Side-chain substitutions in a nanobody against a DUF86 domain-containing protein

The target was a DUF86 domain-containing protein from the Parcubacteria group: MPSDLMTKKLEQISELLKELEHFLAGSFDEFEKDTAALRASERDFQLIVDLATDINTQILIDHGGPAPESYRQSFLELGKSGILEQRLSKELSRSTGIRNILVHEYEIDEDHEQFYHEAKRYAPLFHEYVRQLLRIKKEIIKTTKAEAKKST

The starting nanobody, numbered sequentially along its chain, was: QVQLVESGGGLVQAGGSLRLSCAASGFIFRFDYMHWYRQAPGKEREWVAAISGGGGSTHYADSVKGRFTISRDNAKNTVYLQMNSLKPEDTAVYYCNVKVLRSLTSSTEYWGQGTQVTVSA

This is the structural model for those sequences.
């Protein structure tokens, strides 16, 4: 994956997070009454998880790691690799359960209050995900430059 | 320049043990997955084991699970393969391999020259 494509995907996650947080900013009562915001929030959350797992898988493959067998494993393996902090990776691995509900169990009895609270909880964790990946990217660039300078 | 140098191969009887080392240089040995591969005469090179940069994740081919252990010492820029309960089928040239990170999603692949392991019946 070219560096600019990875950066674009991280920017997309950040944009989706801002939109999601805007929709969740009010009370649950306000959220529940706004069907458009509710559906947009569910789509934003699904896209955030899907983009993040896409990034996780690409990083693992390019680093010589295993292709993950599931979205959950993609987060867990990234934490074990040291690229993400293990606590963050474990928390984010659980967000895939909410994503699976949104994709497979969209029904009349969907628990919108649970989604509202879980999405509010995960949003800052996904912001930290973006920050940690950008930090590691900078560290790899520094390392590459230091290796190049050793030839002098 | 990236270099990988394997050592520790030799002749051992079935049921015995060997420990292979791969000394790495020319890159900062911290984030990269390190691998062992092997190639028996007349066969294709096959993957054996992998370890993550932090050492927290290890993976093994089914044929070696429970007998081989991969480890790394980042202070010494070295990866190890502890091989126990060796079988004649483990006879091969063992290669160290790394994909050196150039960006978060870009790497360059390097191979060592290999070390011979021969397991006699």
């Amino acid at each position: 994956m070219p560096s600019d494509l990875m950066t674009k995907k991280l920017e997309q996650i950040s944009e989706l997070l801002k939109e999601l947080e805007h929709f969740l900013a009010g009370s649950f009562d306000e959220f529940e009454k706004d069907t458009a915001a509710l559906r947009a929030s569910e789509r934003d959350f699904q896209l955030i998880v899907d983009l993040a797992t896409d990034i996780n898988t690409q990083i693992l493959i390019d680093h010589g790691g295993p292709a993950p067998e599931s979205y959950r494993q993609s987060f867990l393996e990234l934490g074990k690799s040291g690229i993400l902090e293990q606590r963050l990776s474990k928390e984010l691995s659980r967000s895939t359960g909410i994503r699976n509900i949104l994709v497979h169990e969209y029904e009349i009895d969907e628990d919108h209050e649970q989604f509202y609270h879980e999405a509010k909880r995960y949003a800052p964790l996904f912001h930290e995900y973006v920050r940690q990946l950008l930090r590691i990217k900078k560290e790899i660039i520094k390392t590459t430059k230091a290796e190049a300078k050793k030839s002098t | 320049q990236v270099q990988l140098v394997e050592s520790g191969g030799g002749l051992v009887q079935a049921g015995g043990s060997l420990r292979l080392s791969c000394a790495a240089s020319g890159f900062i040995f911290r984030f990269d997955y390190m691998h062992w591969y092997r190639q028996a005469p007349g066969k294709e090179r096959e993957w054996v084991a992998a370890i993550s940069g932090g050492g927290g994740s290890t993976h093994y081919a089914d044929s070696v699970k429970g007998r081989f252990t991969i480890s790394r010492d980042n202070a010494k820029n070295t990866v190890y393969l502890q091989m126990n309960s060796l079988k004649p089928e483990d006879t091969a040239v063992y290669y160290c391999n790394v994909k050196v990170l150039r960006s978060l999603t870009s790497s360059t692949e390097y191979w060592g020259q290999g070390t011979q392991v021969t397991v006699s019946a």

All structures and binding outcomes described here were computed rather than measured.

The first mutant, G to Q at position 55 in CDR2, ranked better than the starting design. Glycine had made no steady contact, whereas glutamine lay against target Q86, hydrogen-bonded to it, and formed a backbone-to-backbone hydrogen bond with target K80. Binder F31 also gained packing against target G82 and I83. A polar side chain probably suited this polar patch, and the mutant became the baseline.

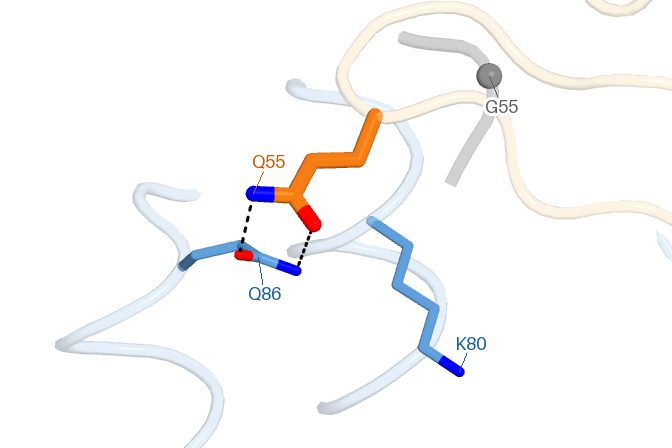
G to Q at position 55 near target K80 and Q86, with the old binder overlaid on the new pose, the old side chain gray, the new one orange and target residues blue. Each close-up shows one of several predicted models, with close polar atoms joined by dashes; the description keeps to bonds found in a majority of the models.

Changing S to E at position 52 in CDR2 made the design rank far worse. Serine had rested against target S81, and the mutant could not be placed with confidence. A longer, charged side chain may have fitted poorly there.

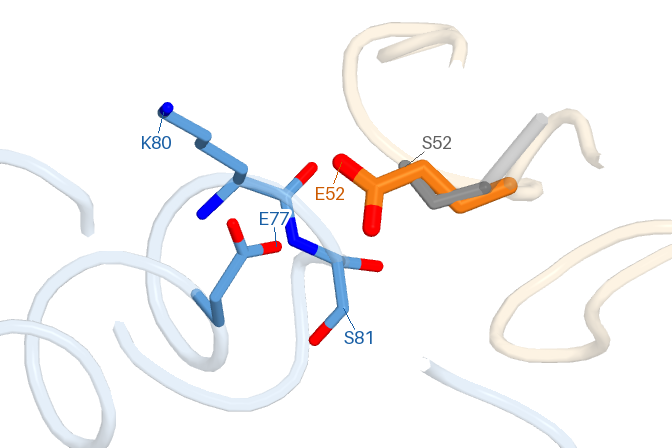
S to E at position 52, with target E77, K80 and S81.

With Y to I at position 33 in CDR1, the nanobody was predicted to bind far worse. Tyrosine had packed against target L60, H63, G64, G65, P66 and S81 and hydrogen-bonded to E77. Isoleucine, which has neither a flat ring nor a hydroxyl, gave no reliable pose.

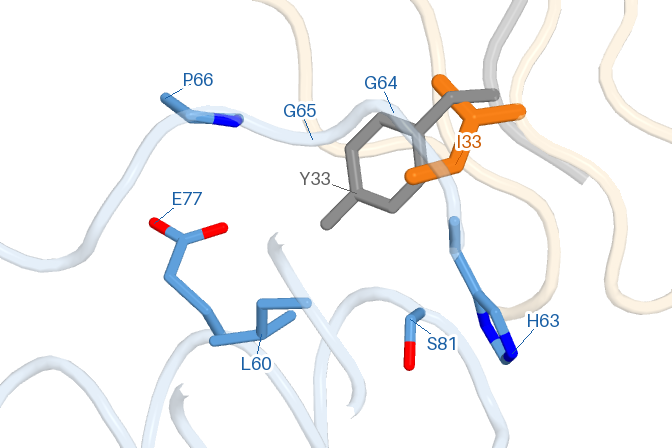
Y to I at position 33, with target L60, H63 to P66, E77 and S81.

R to E at position 102 in CDR3 left the ranking essentially unchanged. The charge reversal removed a salt bridge to target E147 but preserved packing and a backbone hydrogen bond with target T144. Binder F27 and F29 gained contacts, while F31 and L104 lost some. The salt bridge appeared dispensable, and the baseline kept arginine.

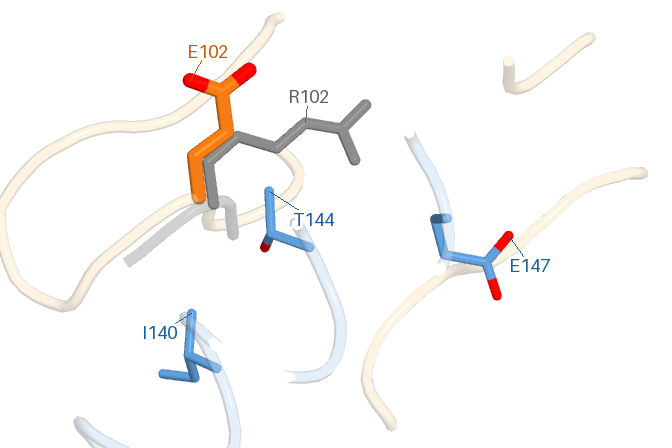
R to E at position 102, with target I140, T144 and E147.

The mutant with Y to S at position 33 ranked far worse and had no dependable pose. Serine retained a hydroxyl but was presumably too short to reach target E77 or cover the surface beneath the tyrosine ring.

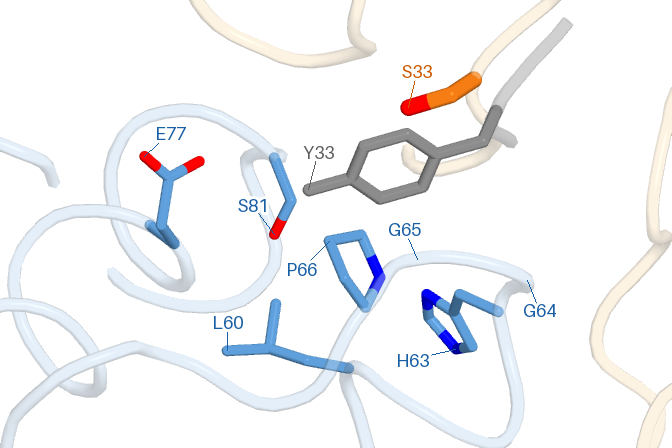
Y to S at position 33, with target H63 to P66, E77 and S81.

Y to F at position 33 was predicted to bind worse. The ring still lay against target L60, H63, G64 and G65, but contact with P66 and S81 disappeared, as did the hydrogen bond to E77. Binder H59 also lost its bond to E77. The ring apparently supported the pose, with the hydroxyl making a further contribution.

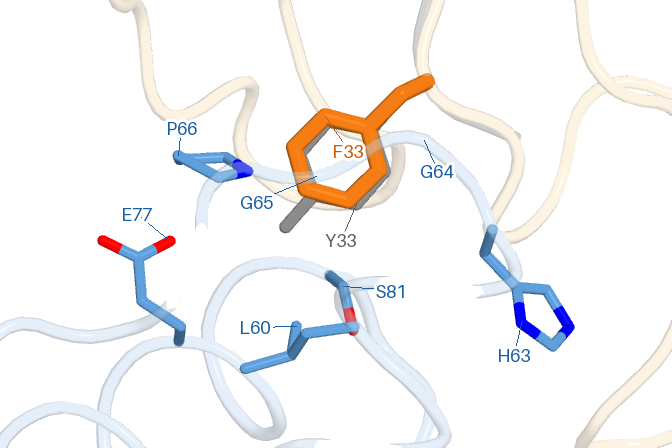
Y to F at position 33, with target L60, H63 to P66 and E77.

S to P at position 103 in CDR3 ranked about level with the baseline. Serine had only grazed target H63 and I140, while proline packed against target T144 in a shifted pose. Binder F27 and F29 gained packing, but R102 lost its backbone bond to T144. Such changes may have offset one another, and serine was retained.

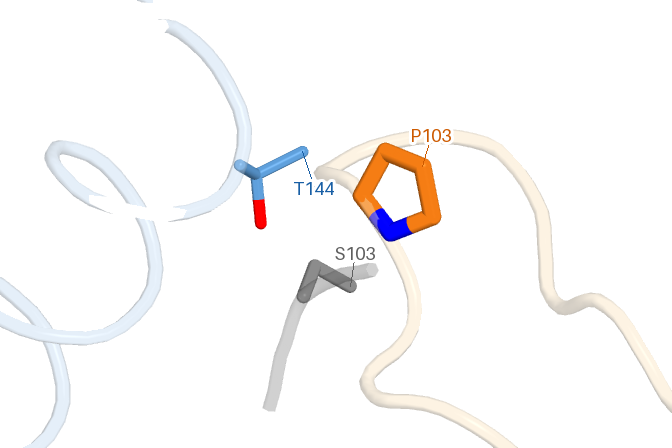
S to P at position 103 near target T144, with the old binder overlaid on the new pose.

Substituting Y to T at position 33 gave a mutant that ranked far worse, with no trustworthy placement on the target. Threonine's hydroxyl and methyl group were probably too close to the backbone to replace tyrosine's contacts.

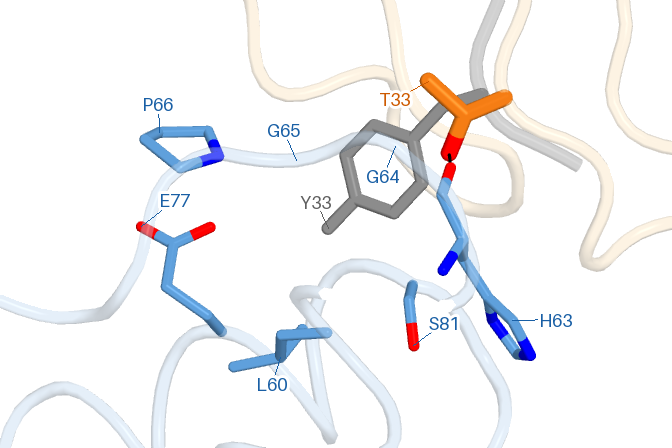
Y to T at position 33, with target H63 to P66, E77 and S81.

The nanobody with T to D at position 105 in CDR3 was predicted to bind better. Threonine had packed against target M6, whereas aspartate sat near the like charge of target D4, normally an unfavorable arrangement. Binder F27 gained packing on target T143, and F29 on I140 and T143, while G54 and R102 lost backbone hydrogen bonds. The same packing gains had brought no improvement with E102, so the contacts did not readily explain the result. This mutant, carrying Q55 and D105, became the baseline.

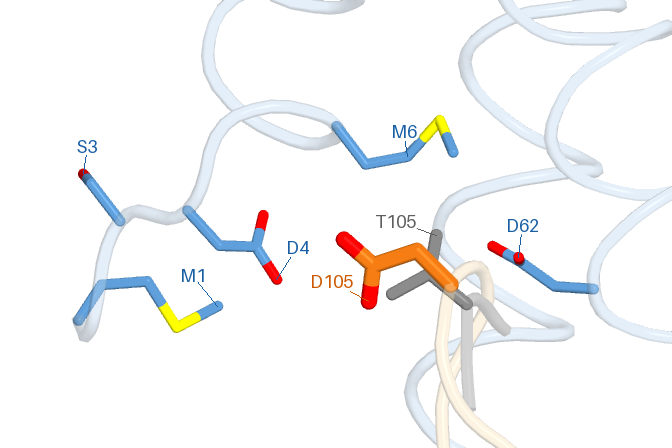
T to D at position 105, with target M1, S3, D4, M6 and D62.

D to S at position 32 in CDR1 ranked worse. Aspartate had packed against target H63 and hydrogen-bonded to it through both side chain and backbone, but serine scarcely reached it. Binder I28 gained packing while F27 and F29 lost some, suggesting that the hold on H63 helped position the loop.

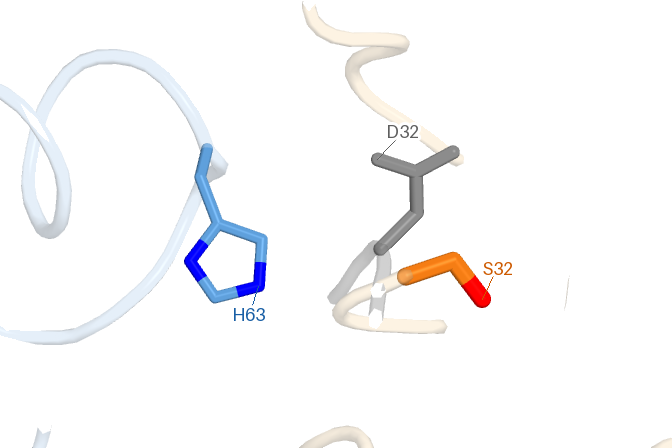
D to S at position 32, with target H63.

For I to T at position 28 in CDR1, the prediction was worse binding. Isoleucine had no steady contact in the baseline, while threonine formed side-chain and backbone hydrogen bonds to target E147. Binder R102 also regained its salt bridge to E147. However, binder F27 lost packing on target T143 and E147, and F29 on I140. The new polar bonds apparently did not compensate.

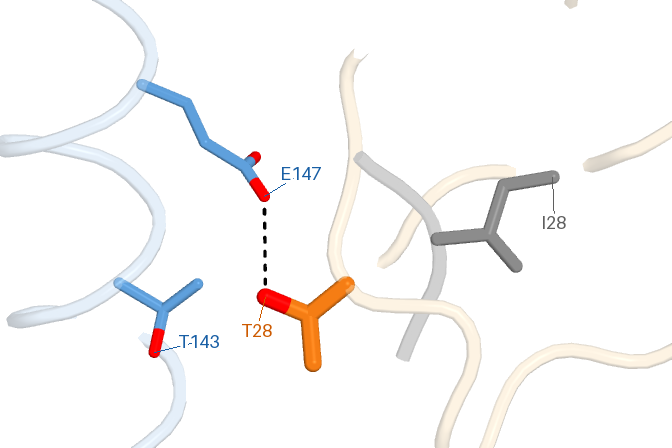
I to T at position 28, with target T143 and E147.

Y to I at position 33, now made on the baseline containing D105, ranked far worse. Of tyrosine's contacts, isoleucine kept only packing against target H63. Binder S52 also lost target S81, and binder H59 its bond to target E77, suggesting that tyrosine supported neighboring contacts.

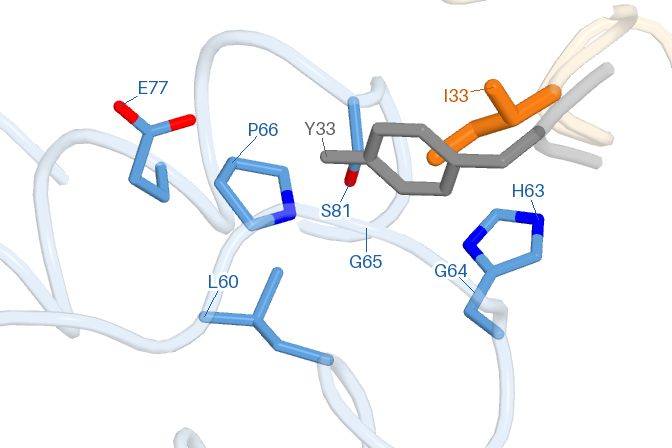
Y to I at position 33, with target L60, H63 to P66 and E77.

The mutant carrying D to E at position 32 was predicted to bind worse. Glutamate preserved the charge but lost the hydrogen bonds to target H63 and barely met it. Binder F31 also lost packing on target H63 and I140. Together with the serine result, this suggested that both aspartate's length and its carboxylate mattered.

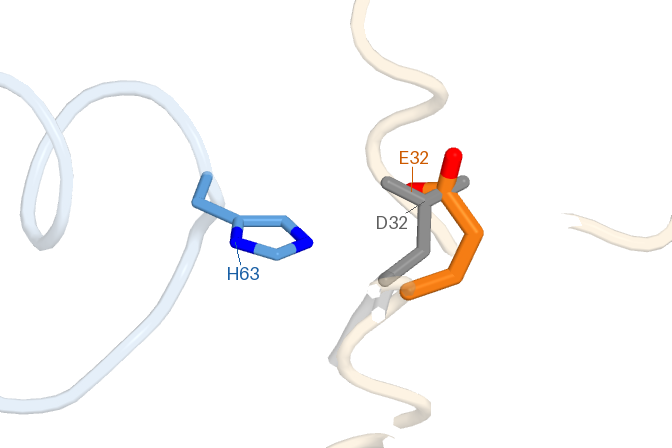
D to E at position 32, with target H63.

Y to V at position 33 ranked far worse. Valine packed only against target H63, and both position 33 and binder S57 lost their hydrogen bonds to target E77. A small branched hydrocarbon seemed unable to span this site.

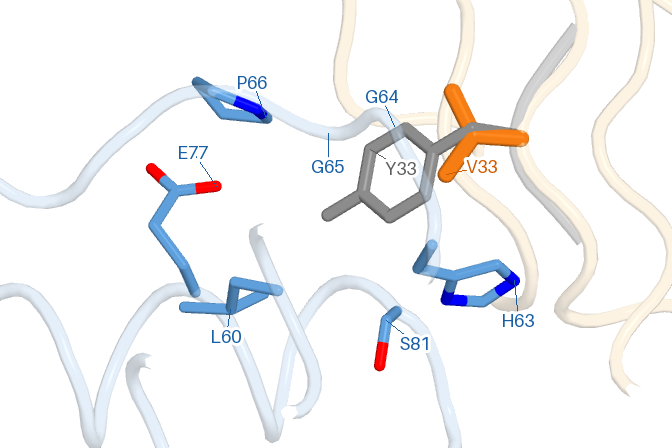
Y to V at position 33, with target H63 to P66, E77 and S81.

S to T at position 106 in CDR3 made no appreciable difference to the ranking. Serine had only brushed target D62, and threonine made no lasting contact, so the added methyl group probably had little to act on. The baseline kept serine.

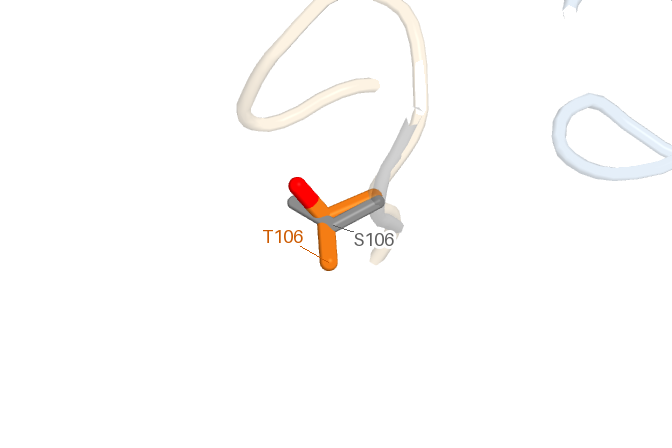
S to T at position 106, with no target residue close enough to be drawn.

With Q to N at position 55, the nanobody was predicted to bind about as well as the baseline. Asparagine preserved the backbone bond with target K80 and the packing on K80 and Q86, and added a hydrogen bond to the backbone of target G79. Either amide seemed to fit, and glutamine stayed.

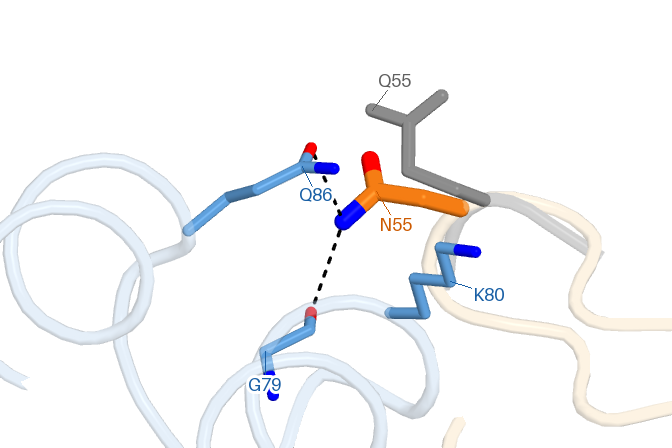
Q to N at position 55, with target G79, K80 and Q86.

The best design combined G to Q at position 55 with T to D at position 105. It ranked far better than the start, and its interface was predicted with moderate confidence.

Its sequence was: QVQLVESGGGLVQAGGSLRLSCAASGFIFRFDYMHWYRQAPGKEREWVAAISGGQGSTHYADSVKGRFTISRDNAKNTVYLQMNSLKPEDTAVYYCNVKVLRSLDSSTEYWGQGTQVTVSA

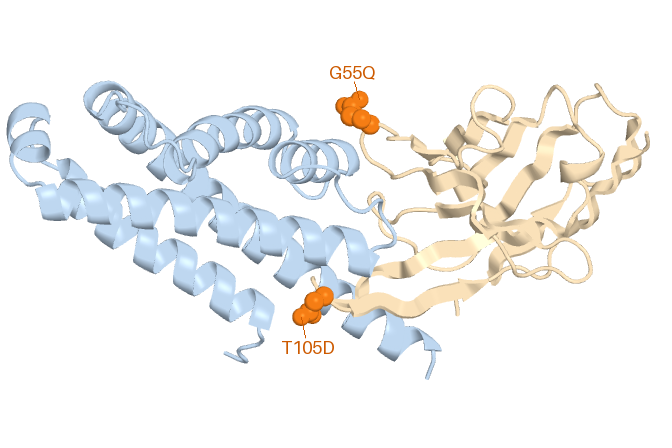
The whole final complex, with the target pale blue, the binder pale orange and the side chains that differ from the start shown as orange spheres.

Against this target, the predictions favored tyrosine at binder position 33, with its ring across the target's H63 to P66 segment and its hydroxyl at E77. They also favored aspartate at 32 to engage target H63, serine over glutamate at 52, and an amide at 55 beside target K80 and Q86. Aspartate was preferred to threonine at 105, for unclear reasons, while positions 102, 103 and 106 tolerated the substitutions tried. Binder F27, F29, F31, L101 and L104 supplied hydrophobic packing on a target surface including I136, I140 and T143, although none was substituted to test its role. The changes to avoid were removing the ring or hydroxyl at 33, replacing D32 with serine or glutamate, placing glutamate at 52, and trading CDR1 packing for polar bonds to target E147.